Substitutions in a minibinder against a Micromonospora PIN domain protein

A binder at this site on the PIN domain-containing protein from Micromonospora has to cover exposed aromatic and aliphatic side chains while accommodating the acidic and basic groups around them. Burying the nonpolar surface is generally favorable, but stripping water from a charge is costly unless a partner replaces it. All structures and outcomes here are computed rather than measured, with the effect of each change inferred from a model's assessment of the predicted interface.

Target sequence: MTAEPQPPVRLILDRSALLGYAVLRTVHVGEPVHEVIEDGVRFGVPVVAAAEALNLATGKDLALLHRLLALPSCALLPERAQDLPELTFWQRRTRRFDLAAAAVAGLTHDAAVLTGEGPGYSDGIPLIHFPG

Starting binder, 86 residues: SELRDAVVAWGKLILYLARHSKKPFEEFLREELQKFMKELKEMGLGKITEEEAEEMIEIYQNIFSEDFPERAETIRKVIREVVKEN

Folding the sequences together gives this model.
């Protein structure tokens, strides 16, 4: 069995995007996720964002969130020890560790962050905004 | 240190922007570092020693080494100039 390279991460979903998908069921998140799947690439989810969203969702919404996170196109992205300086810096500026984790993941993977909380990020972070 | 964390974090942001910029590299880097120096001043970190500037150069050269290995000396030159101007 030959190991195949994993498809690249082309989009980061932060906590607000996860809830936008699973709770709000907004096309502004659903369509980008669908496009990632159709293009045969991946969307990345910081582990802290997933953990927080899983604690906020209940019932059918929680079931949908679990299905999203289980997709082959979903890359769960742990916070890495080597990223400690930028996690520290961006957490200080955003005052939210989940936003900092998403920003670091985006910069690491050369991918924009899909977010309903755009004003919470520092200027210059590559974002795709949706109404949250 | 707070300064070192800022240098690393902003350096990786500038690398991201460099991959997507159509400007000549030196012009682009100077503009982004001028923005960074302004941010450092607002954080109370704007007084950078010569030793700290040399560390910043090493950090940036490492950050840019995979995508822009040929720019190492340009990075050194521009950082020294921008730090001296501030």
């Amino acid at each position: 069995m030959t190991a195949e390279p994993q498809p690249p991460v082309r989009l980061i979903l932060d906590r607000s995007a996860l809830l936008g998908y699973a709770v709000l069921r907004t096309v502004h998140v659903g369509e980008p996720v669908h496009e990632v799947i159709e293009d045969g690439v991946r969307f990345g989810v910081p582990v802290v964002a997933a953990a927080e969203a899983l604690n906020l969702a209940t019932g059918k919404d929680l079931a949908l969130l679990h299905r999203l996170l289980a997709l082959p196109s979903c890359a769960l992205l742990p916070e890495r020890a080597q990223d400690l300086p930028e996690l520290t810096f961006w957490q200080r500026r955003t005052r939210r560790f989940d936003l900092a984790a998403a920003a670091v993941a985006g910069l690491t993977h050369d991918a924009a962050v899909l977010t309903g909380e755009g004003p919470g990020y520092s200027d210059g972070i590559p974002l795709i905004h949706f109404p949250g | 240190s707070e300064l070192r964390d800022a240098v690393v974090a902003w350096g990786k942001l500038i690398l991201y922007l460099a991959r997507h910029s159509k400007k000549p590299f030196e012009e682009f880097l100077r503009e982004e570092l001028q923005k960074f120096m302004k941010e450092l001043k607002e954080m109370g970190l704007g007084k950078i020693t010569e030793e700290e500037a040399e560390e910043m150069i090493e950090i940036y050269q490492n950050i840019f080494s995979e995508d822009f290995p040929e720019r190492a000396e340009t990075i050194r030159k521009v950082i020294r100039e921008v730090v001296k101007e501030n």

The binder's first helix lies across the target's helical residues Pro85, Glu86, Phe89, Trp90 and Leu107, and reaches the loop residues Asp110 and Pro126. Its second helix meets target Phe89 and Arg93. Every substitution is in the binder, and each candidate is built from and compared with the incumbent, the best design so far, which is initially the starting sequence.

Candidate 1 carries p.Ala6Ile, at a first-helix residue that rests against target Phe89. By the model, it is much less likely to bind. No reliable complex emerges, which suggests that a branched side chain is too bulky for the space beside the ring.

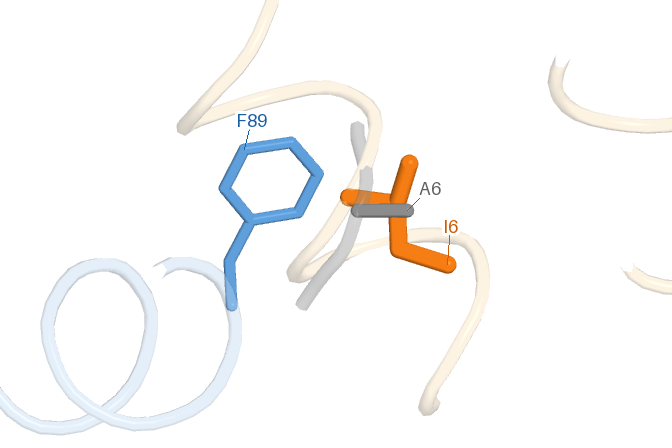
The p.Ala6Ile substitution beside target Phe89, with the old side chain in gray, the new one in orange and target residues in blue. Dashes in these pictures mark polar contacts in a single prediction; the description keeps to bonds found in a majority of the models.

Candidate 2 makes p.Tyr16Phe farther along that helix, where the tyrosine contacts target Leu107, Asp110 and Pro126. The model rates it less likely to bind. Phenylalanine keeps all three neighbors, so the contacts do not explain the decline. The hydroxyl may suit the polar surroundings of Asp110, although no hydrogen bond is identified there.

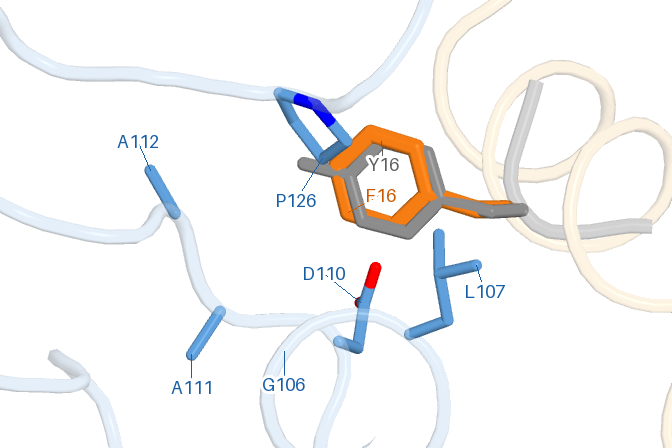
The p.Tyr16Phe substitution with target Leu107, Asp110 and Pro126.

Candidate 3 combines p.Ala9Leu and p.Leu13Phe. The alanine nestles among target Glu86, Phe89 and Trp90, and the leucine lies against Trp90 and Leu107. Binding becomes far less likely in the model, which cannot place the binder with confidence. Both substitutions add volume at the center of the interface, so crowding is plausible, but their effects cannot be separated.

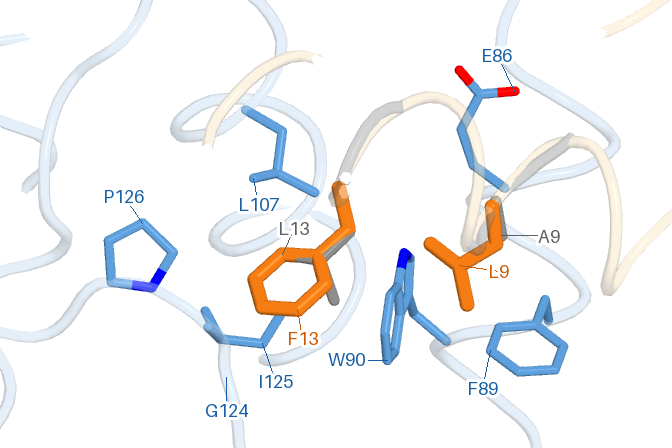
The p.Ala9Leu and p.Leu13Phe variant overlaid on the incumbent's pose, near target Phe89, Trp90 and Leu107.

Candidate 4 pairs p.Ala9Ile, again beside target Glu86, Phe89 and Trp90, with p.Glu39Leu, at a second-helix residue that forms a salt bridge with target Arg93. This pair is predicted to be much less likely to bind, and it yields no dependable arrangement. The added bulk, the missing charge or both could be responsible.

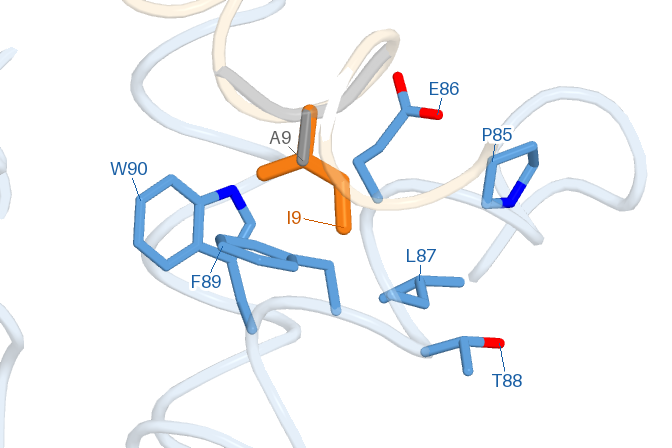
The p.Ala9Ile substitution overlaid on the incumbent's pose, with target Glu86, Phe89 and Trp90.

Candidate 5 introduces p.Arg4Met and p.Tyr16Leu. Arg4 only grazes target Pro85, whereas Tyr16 covers Leu107, Asp110 and Pro126. The modelled likelihood of binding falls sharply, and the binder's position becomes uncertain. Leucine lacks the reach and flat face of tyrosine, which makes it the likelier cause, though neither change is tested alone.

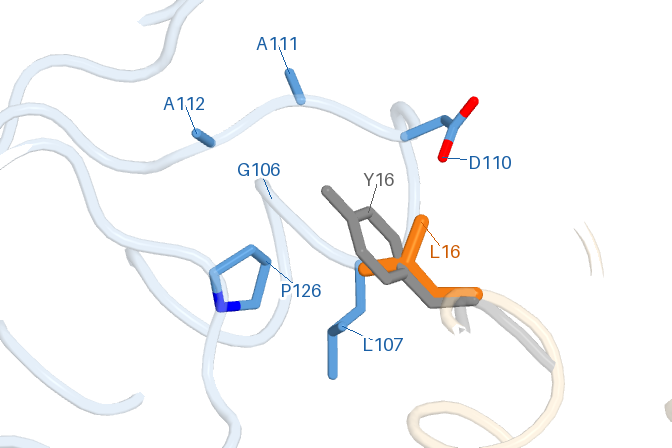
The p.Tyr16Leu substitution overlaid on the incumbent's pose, with target Leu107, Asp110 and Pro126.

Candidate 6 tests p.Glu39Leu alone, replacing the partner of target Arg93. The model finds it far less likely to bind and offers no credible complex. This substitution is therefore damaging without any change at position 9, probably because leucine leaves the arginine without its countercharge.

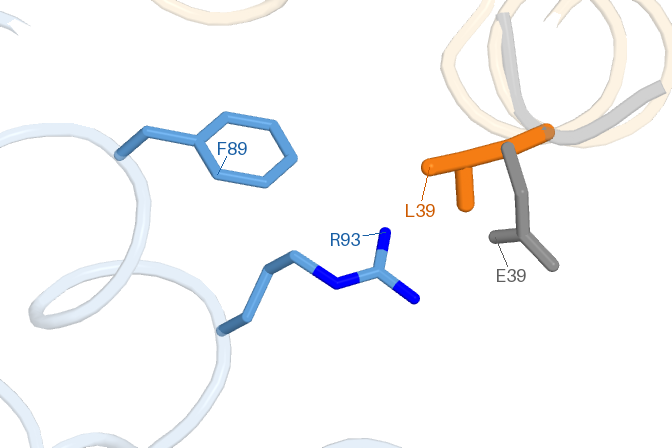
The p.Glu39Leu substitution overlaid on the incumbent's pose, with target Phe89 and Arg93.

Candidate 7 alters adjacent residues through p.Asp5Thr and p.Ala6Asp. Asp5 leans on target Pro85 and Thr88, and Ala6 on Phe89. The result is a design much less likely to bind, by the model, with no settled orientation. A carboxylate pressed against a phenyl ring is a plausible liability, as is threonine's weak preference for helices.

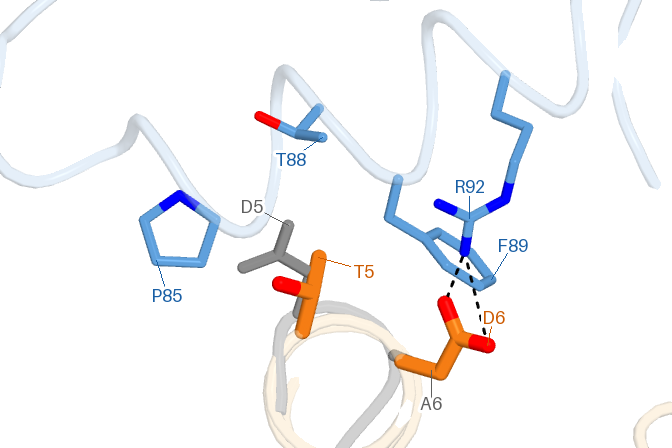
The p.Asp5Thr and p.Ala6Asp substitutions with target Pro85, Thr88, Phe89 and Arg92.

Candidate 8 makes the single substitution p.Ala9Val, where the methyl group meets target Glu86, Phe89 and Trp90. Binding is predicted to be far less likely, and no trustworthy complex forms. Valine adds only two carbons, so the helix appears to sit too close to the aromatic pair to admit even a small branch.

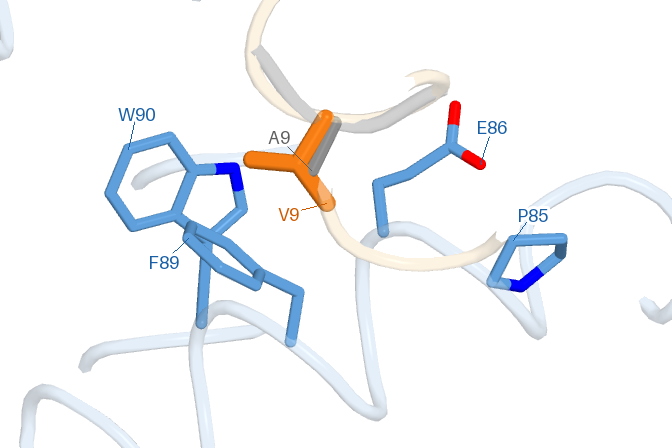
The p.Ala9Val substitution overlaid on the incumbent's pose, with target Glu86, Phe89 and Trp90.

Candidate 9 joins p.Leu13Ile, at the contact with target Trp90 and Leu107, to p.Glu39Met, at the salt bridge with Arg93. By the model, it is less likely to bind. The binder adopts a different placement, with Ile13 brushing target Leu54 and Leu76 and Met39 lying against target His66. Losing the ion pair or reshaping a central side chain may unseat it from the original site.

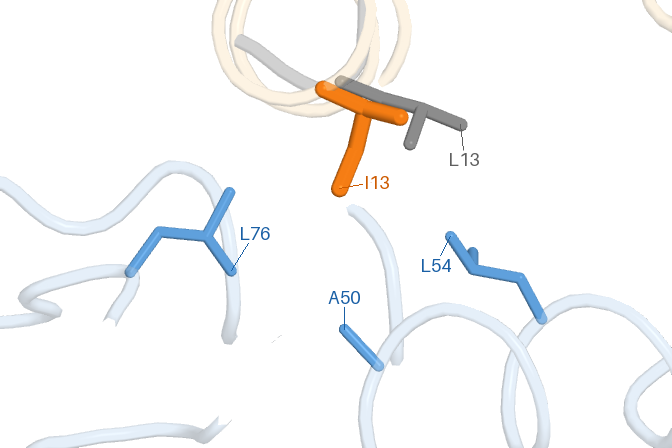
The p.Leu13Ile substitution beside target Ala50, Leu54 and Leu76, with the incumbent overlaid on the candidate's pose.

Candidate 10 carries p.Asp5Gly, removing the side chain that touches target Pro85 and Thr88. The model judges it much less likely to bind. Glycine makes only glancing contact with Pro85 and Phe89, while binder Val8 loses its contact with Pro85 and binder Trp10 its contact with Trp90. The spread of these losses suggests that a flexible residue with no side chain loosens the seating of the helix.

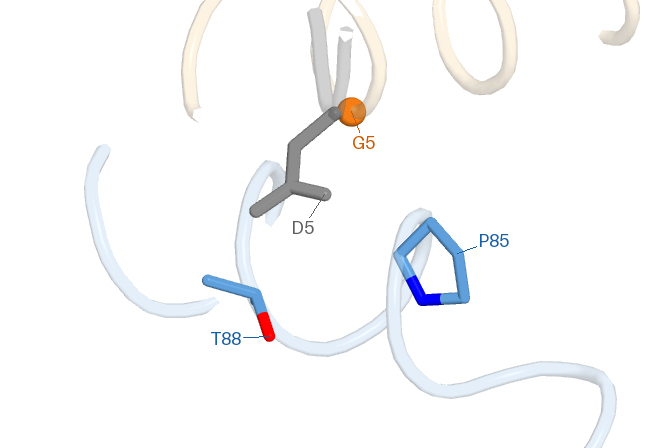
The p.Asp5Gly substitution with target Pro85 and Thr88.

Candidate 11 places a long, charged residue among target Glu86, Phe89 and Trp90 through p.Ala9Arg. Its modelled chance of binding is far lower, and no convincing placement is found. Arginine could in principle pair with Glu86 or stack on a ring, but lack of room seems to override either benefit.

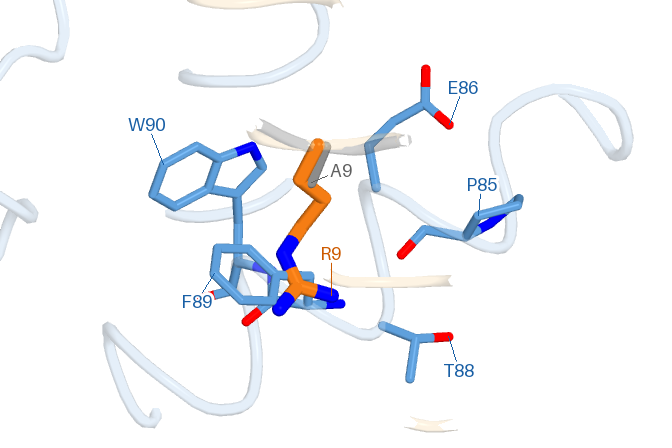
The p.Ala9Arg substitution overlaid on the incumbent's pose, with target Glu86, Phe89 and Trp90.

Candidate 12 makes p.Val8Ile, at a first-helix residue in contact with target Pro85. It is more likely to bind, by the model, and becomes the incumbent. Ile8 retains the same partner. Its extra carbon may cover the proline ring more fully, and isoleucine also suits a helix somewhat better than valine does.

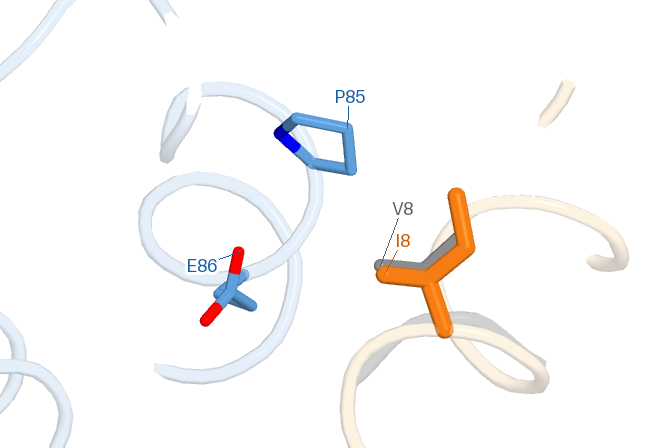
The p.Val8Ile substitution with target Pro85 and Glu86.

Candidate 13, built on the Ile8 design, adds p.Ala6Met and p.Lys12His. Ala6 adjoins target Phe89, and Lys12 lies along target Glu86 and forms a salt bridge with it. The prediction is that binding is much less likely, with no well-defined complex. Methionine may crowd the ring, and the shorter, mostly neutral histidine is a poor stand-in for lysine's charge; either could account for the result.

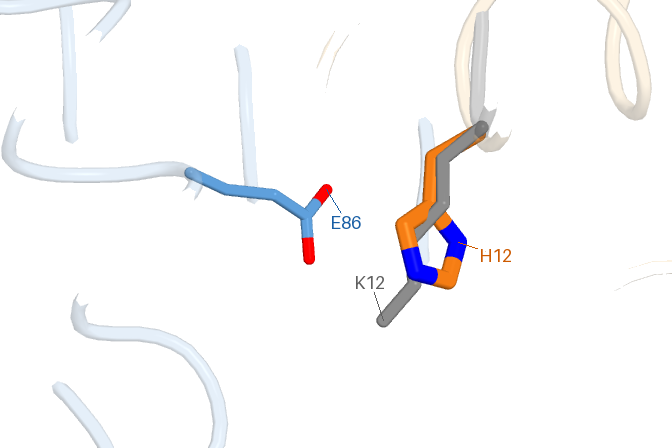
The p.Lys12His substitution with target Glu86.

Candidate 14 applies p.Asp5Trp and p.Ile8Asp to two residues that both contact target Pro85 in the incumbent. The model considers this design far less likely to bind and does not dock it reliably. Tryptophan may be too large, while Asp8 replaces nonpolar cover with a negative charge near target Glu86. Their separate contributions are unknown.

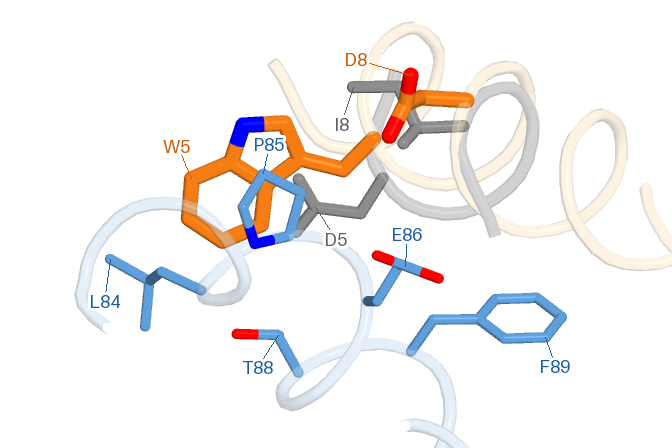
The p.Asp5Trp and p.Ile8Asp substitutions with target Pro85, Glu86, Thr88 and Phe89.

Candidate 15 tests an aromatic residue, p.Ala9Phe, in place of the methyl group facing target Glu86, Phe89 and Trp90. It is much less likely to bind in the model, and its placement is unresolved. Branched, charged and aromatic replacements have all fared poorly here, which points to size as their shared problem.

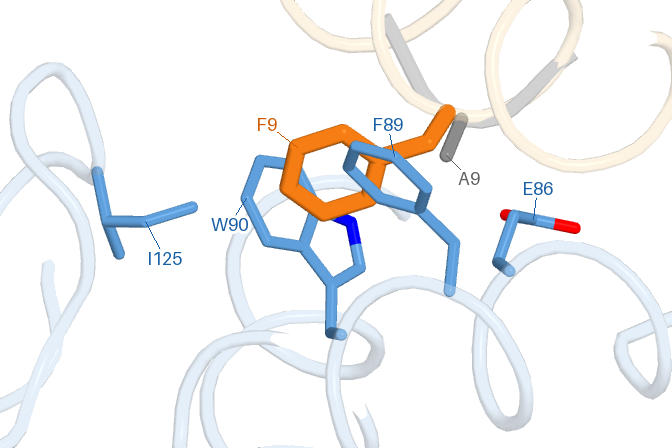
The p.Ala9Phe substitution overlaid on the incumbent's pose, with target Glu86, Phe89, Trp90 and Ile125.

Candidate 16 combines p.Asp5Asn, at the contact with target Pro85, and p.Leu17His, at a first-helix residue with no persistent target contact. The model rates it more likely to bind, and both substitutions pass into the new incumbent. Asn5 stays against Pro85, His17 forms a hydrogen bond to the backbone of target Gly124, and binder Leu13 gains contact with target Ile125. The new bond may secure the helix against this loop, whose backbone offers polar partners that leucine cannot use. Asparagine may also help by keeping aspartate's shape without its charge near target Glu86, so neither substitution can be credited alone.

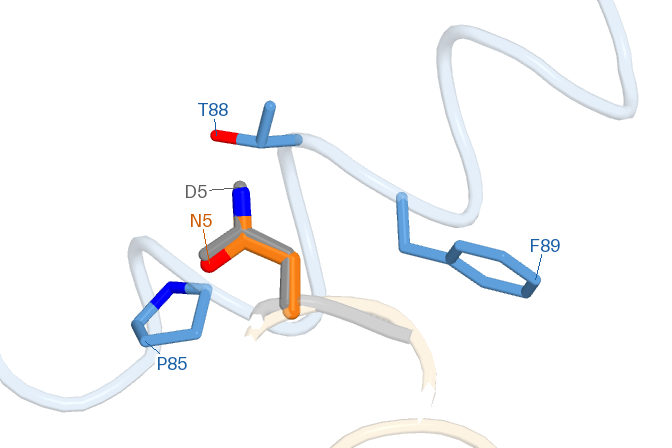
The p.Asp5Asn substitution with target Pro85, Thr88 and Phe89.

Candidate 17 reverses a charge in the second helix with p.Glu42Lys, where the glutamate has no lasting contact with the target. By the model, it is about as likely to bind as the incumbent, which is retained. Lysine makes no stable contact either, consistent with a position outside the interface.

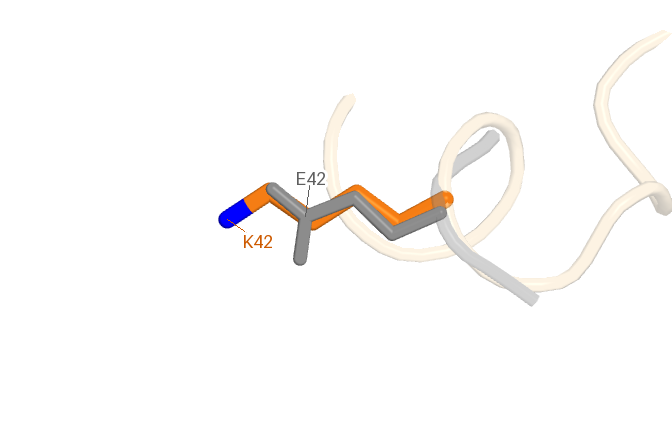
The p.Glu42Lys substitution, with no target residue close enough to be drawn.

Candidate 18 introduces p.Leu13Gly, at a residue that now touches target Trp90, Leu107, Gly124 and Ile125. Predicted binding becomes far less likely, and the model cannot settle on a complex. Glycine presumably leaves a gap over the hydrophobic patch and weakens the helix as well.

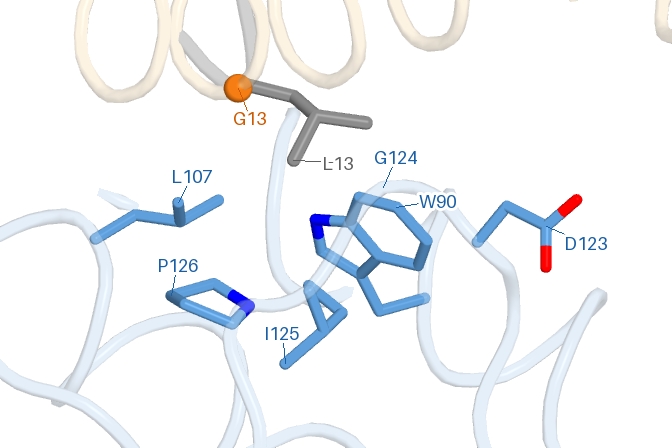
The p.Leu13Gly substitution with target Trp90, Leu107, Gly124 and Ile125.

Candidate 19 couples p.Glu42Lys with p.Ile57Val in the third helix; neither original residue consistently touches the target. The modelled likelihood of binding is essentially unchanged, and the incumbent stands. Both replacements also stay clear of the interface, which probably explains their lack of effect.

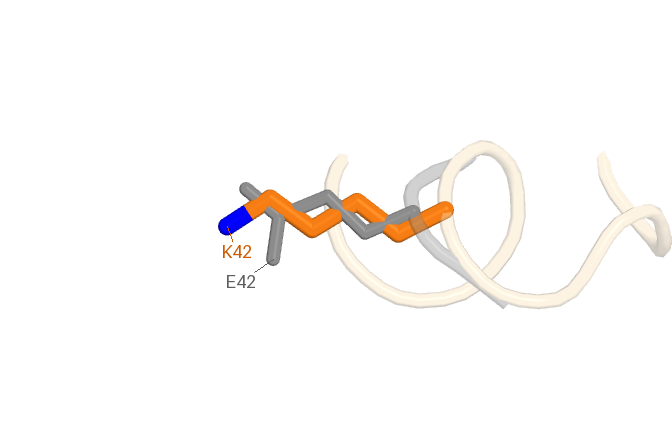
The p.Glu42Lys substitution in the variant that also carries p.Ile57Val, with no target residue close enough to be drawn.

The best design overall is candidate 16, which differs from the start by p.Asp5Asn, p.Val8Ile and p.Leu17His. By the model, it is much more likely to bind than the starting design, and its interface is predicted with confidence.

Final sequence: SELRNAVIAWGKLILYHARHSKKPFEEFLREELQKFMKELKEMGLGKITEEEAEEMIEIYQNIFSEDFPERAETIRKVIREVVKEN

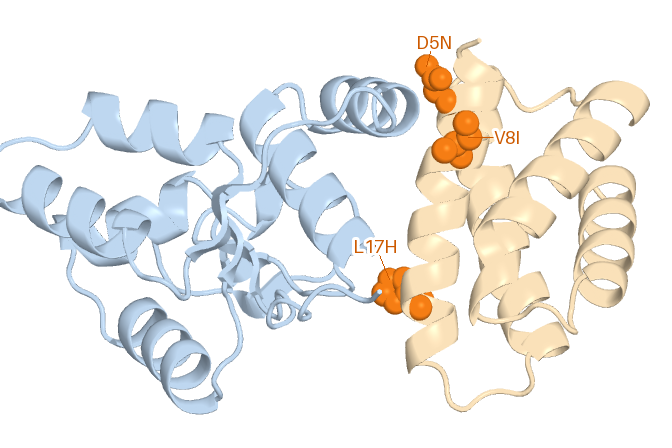
The whole final complex, with the target in pale blue, the binder in pale orange and side chains that differ from the start as orange spheres.

The predictions favor a binder whose first helix lies close against target Phe89 and Trp90, with small alanines at positions 6 and 9. Larger nonpolar residues belong around that tight center: Ile8 against target Pro85 and Glu86, Leu13 across Trp90, Leu107 and the Gly124 and Ile125 loop, and Tyr16, hydroxyl included, over Leu107, Asp110 and Pro126. Binder Trp10 and Met43 also cover Phe89, but neither was varied. A compact polar residue at position 5 and a hydrogen-bonding residue at position 17 are favored as the pair Asn5 and His17.

Around the edge, the modelled interface matches target charges with complementary groups. Binder Glu39 pairs with Arg93, Lys12 with Glu86, Glu2 with Arg92 and Arg19 with Asp110, which also forms a hydrogen bond with binder His20. Of these, only Glu39 is shown to matter by a single substitution. The predictions argue against added bulk at positions 6 and 9, glycine at 5 or 13, loss of the tyrosine at 16 and a nonpolar residue at 39, while the changes tried at 42 and 57 offer no clear gain.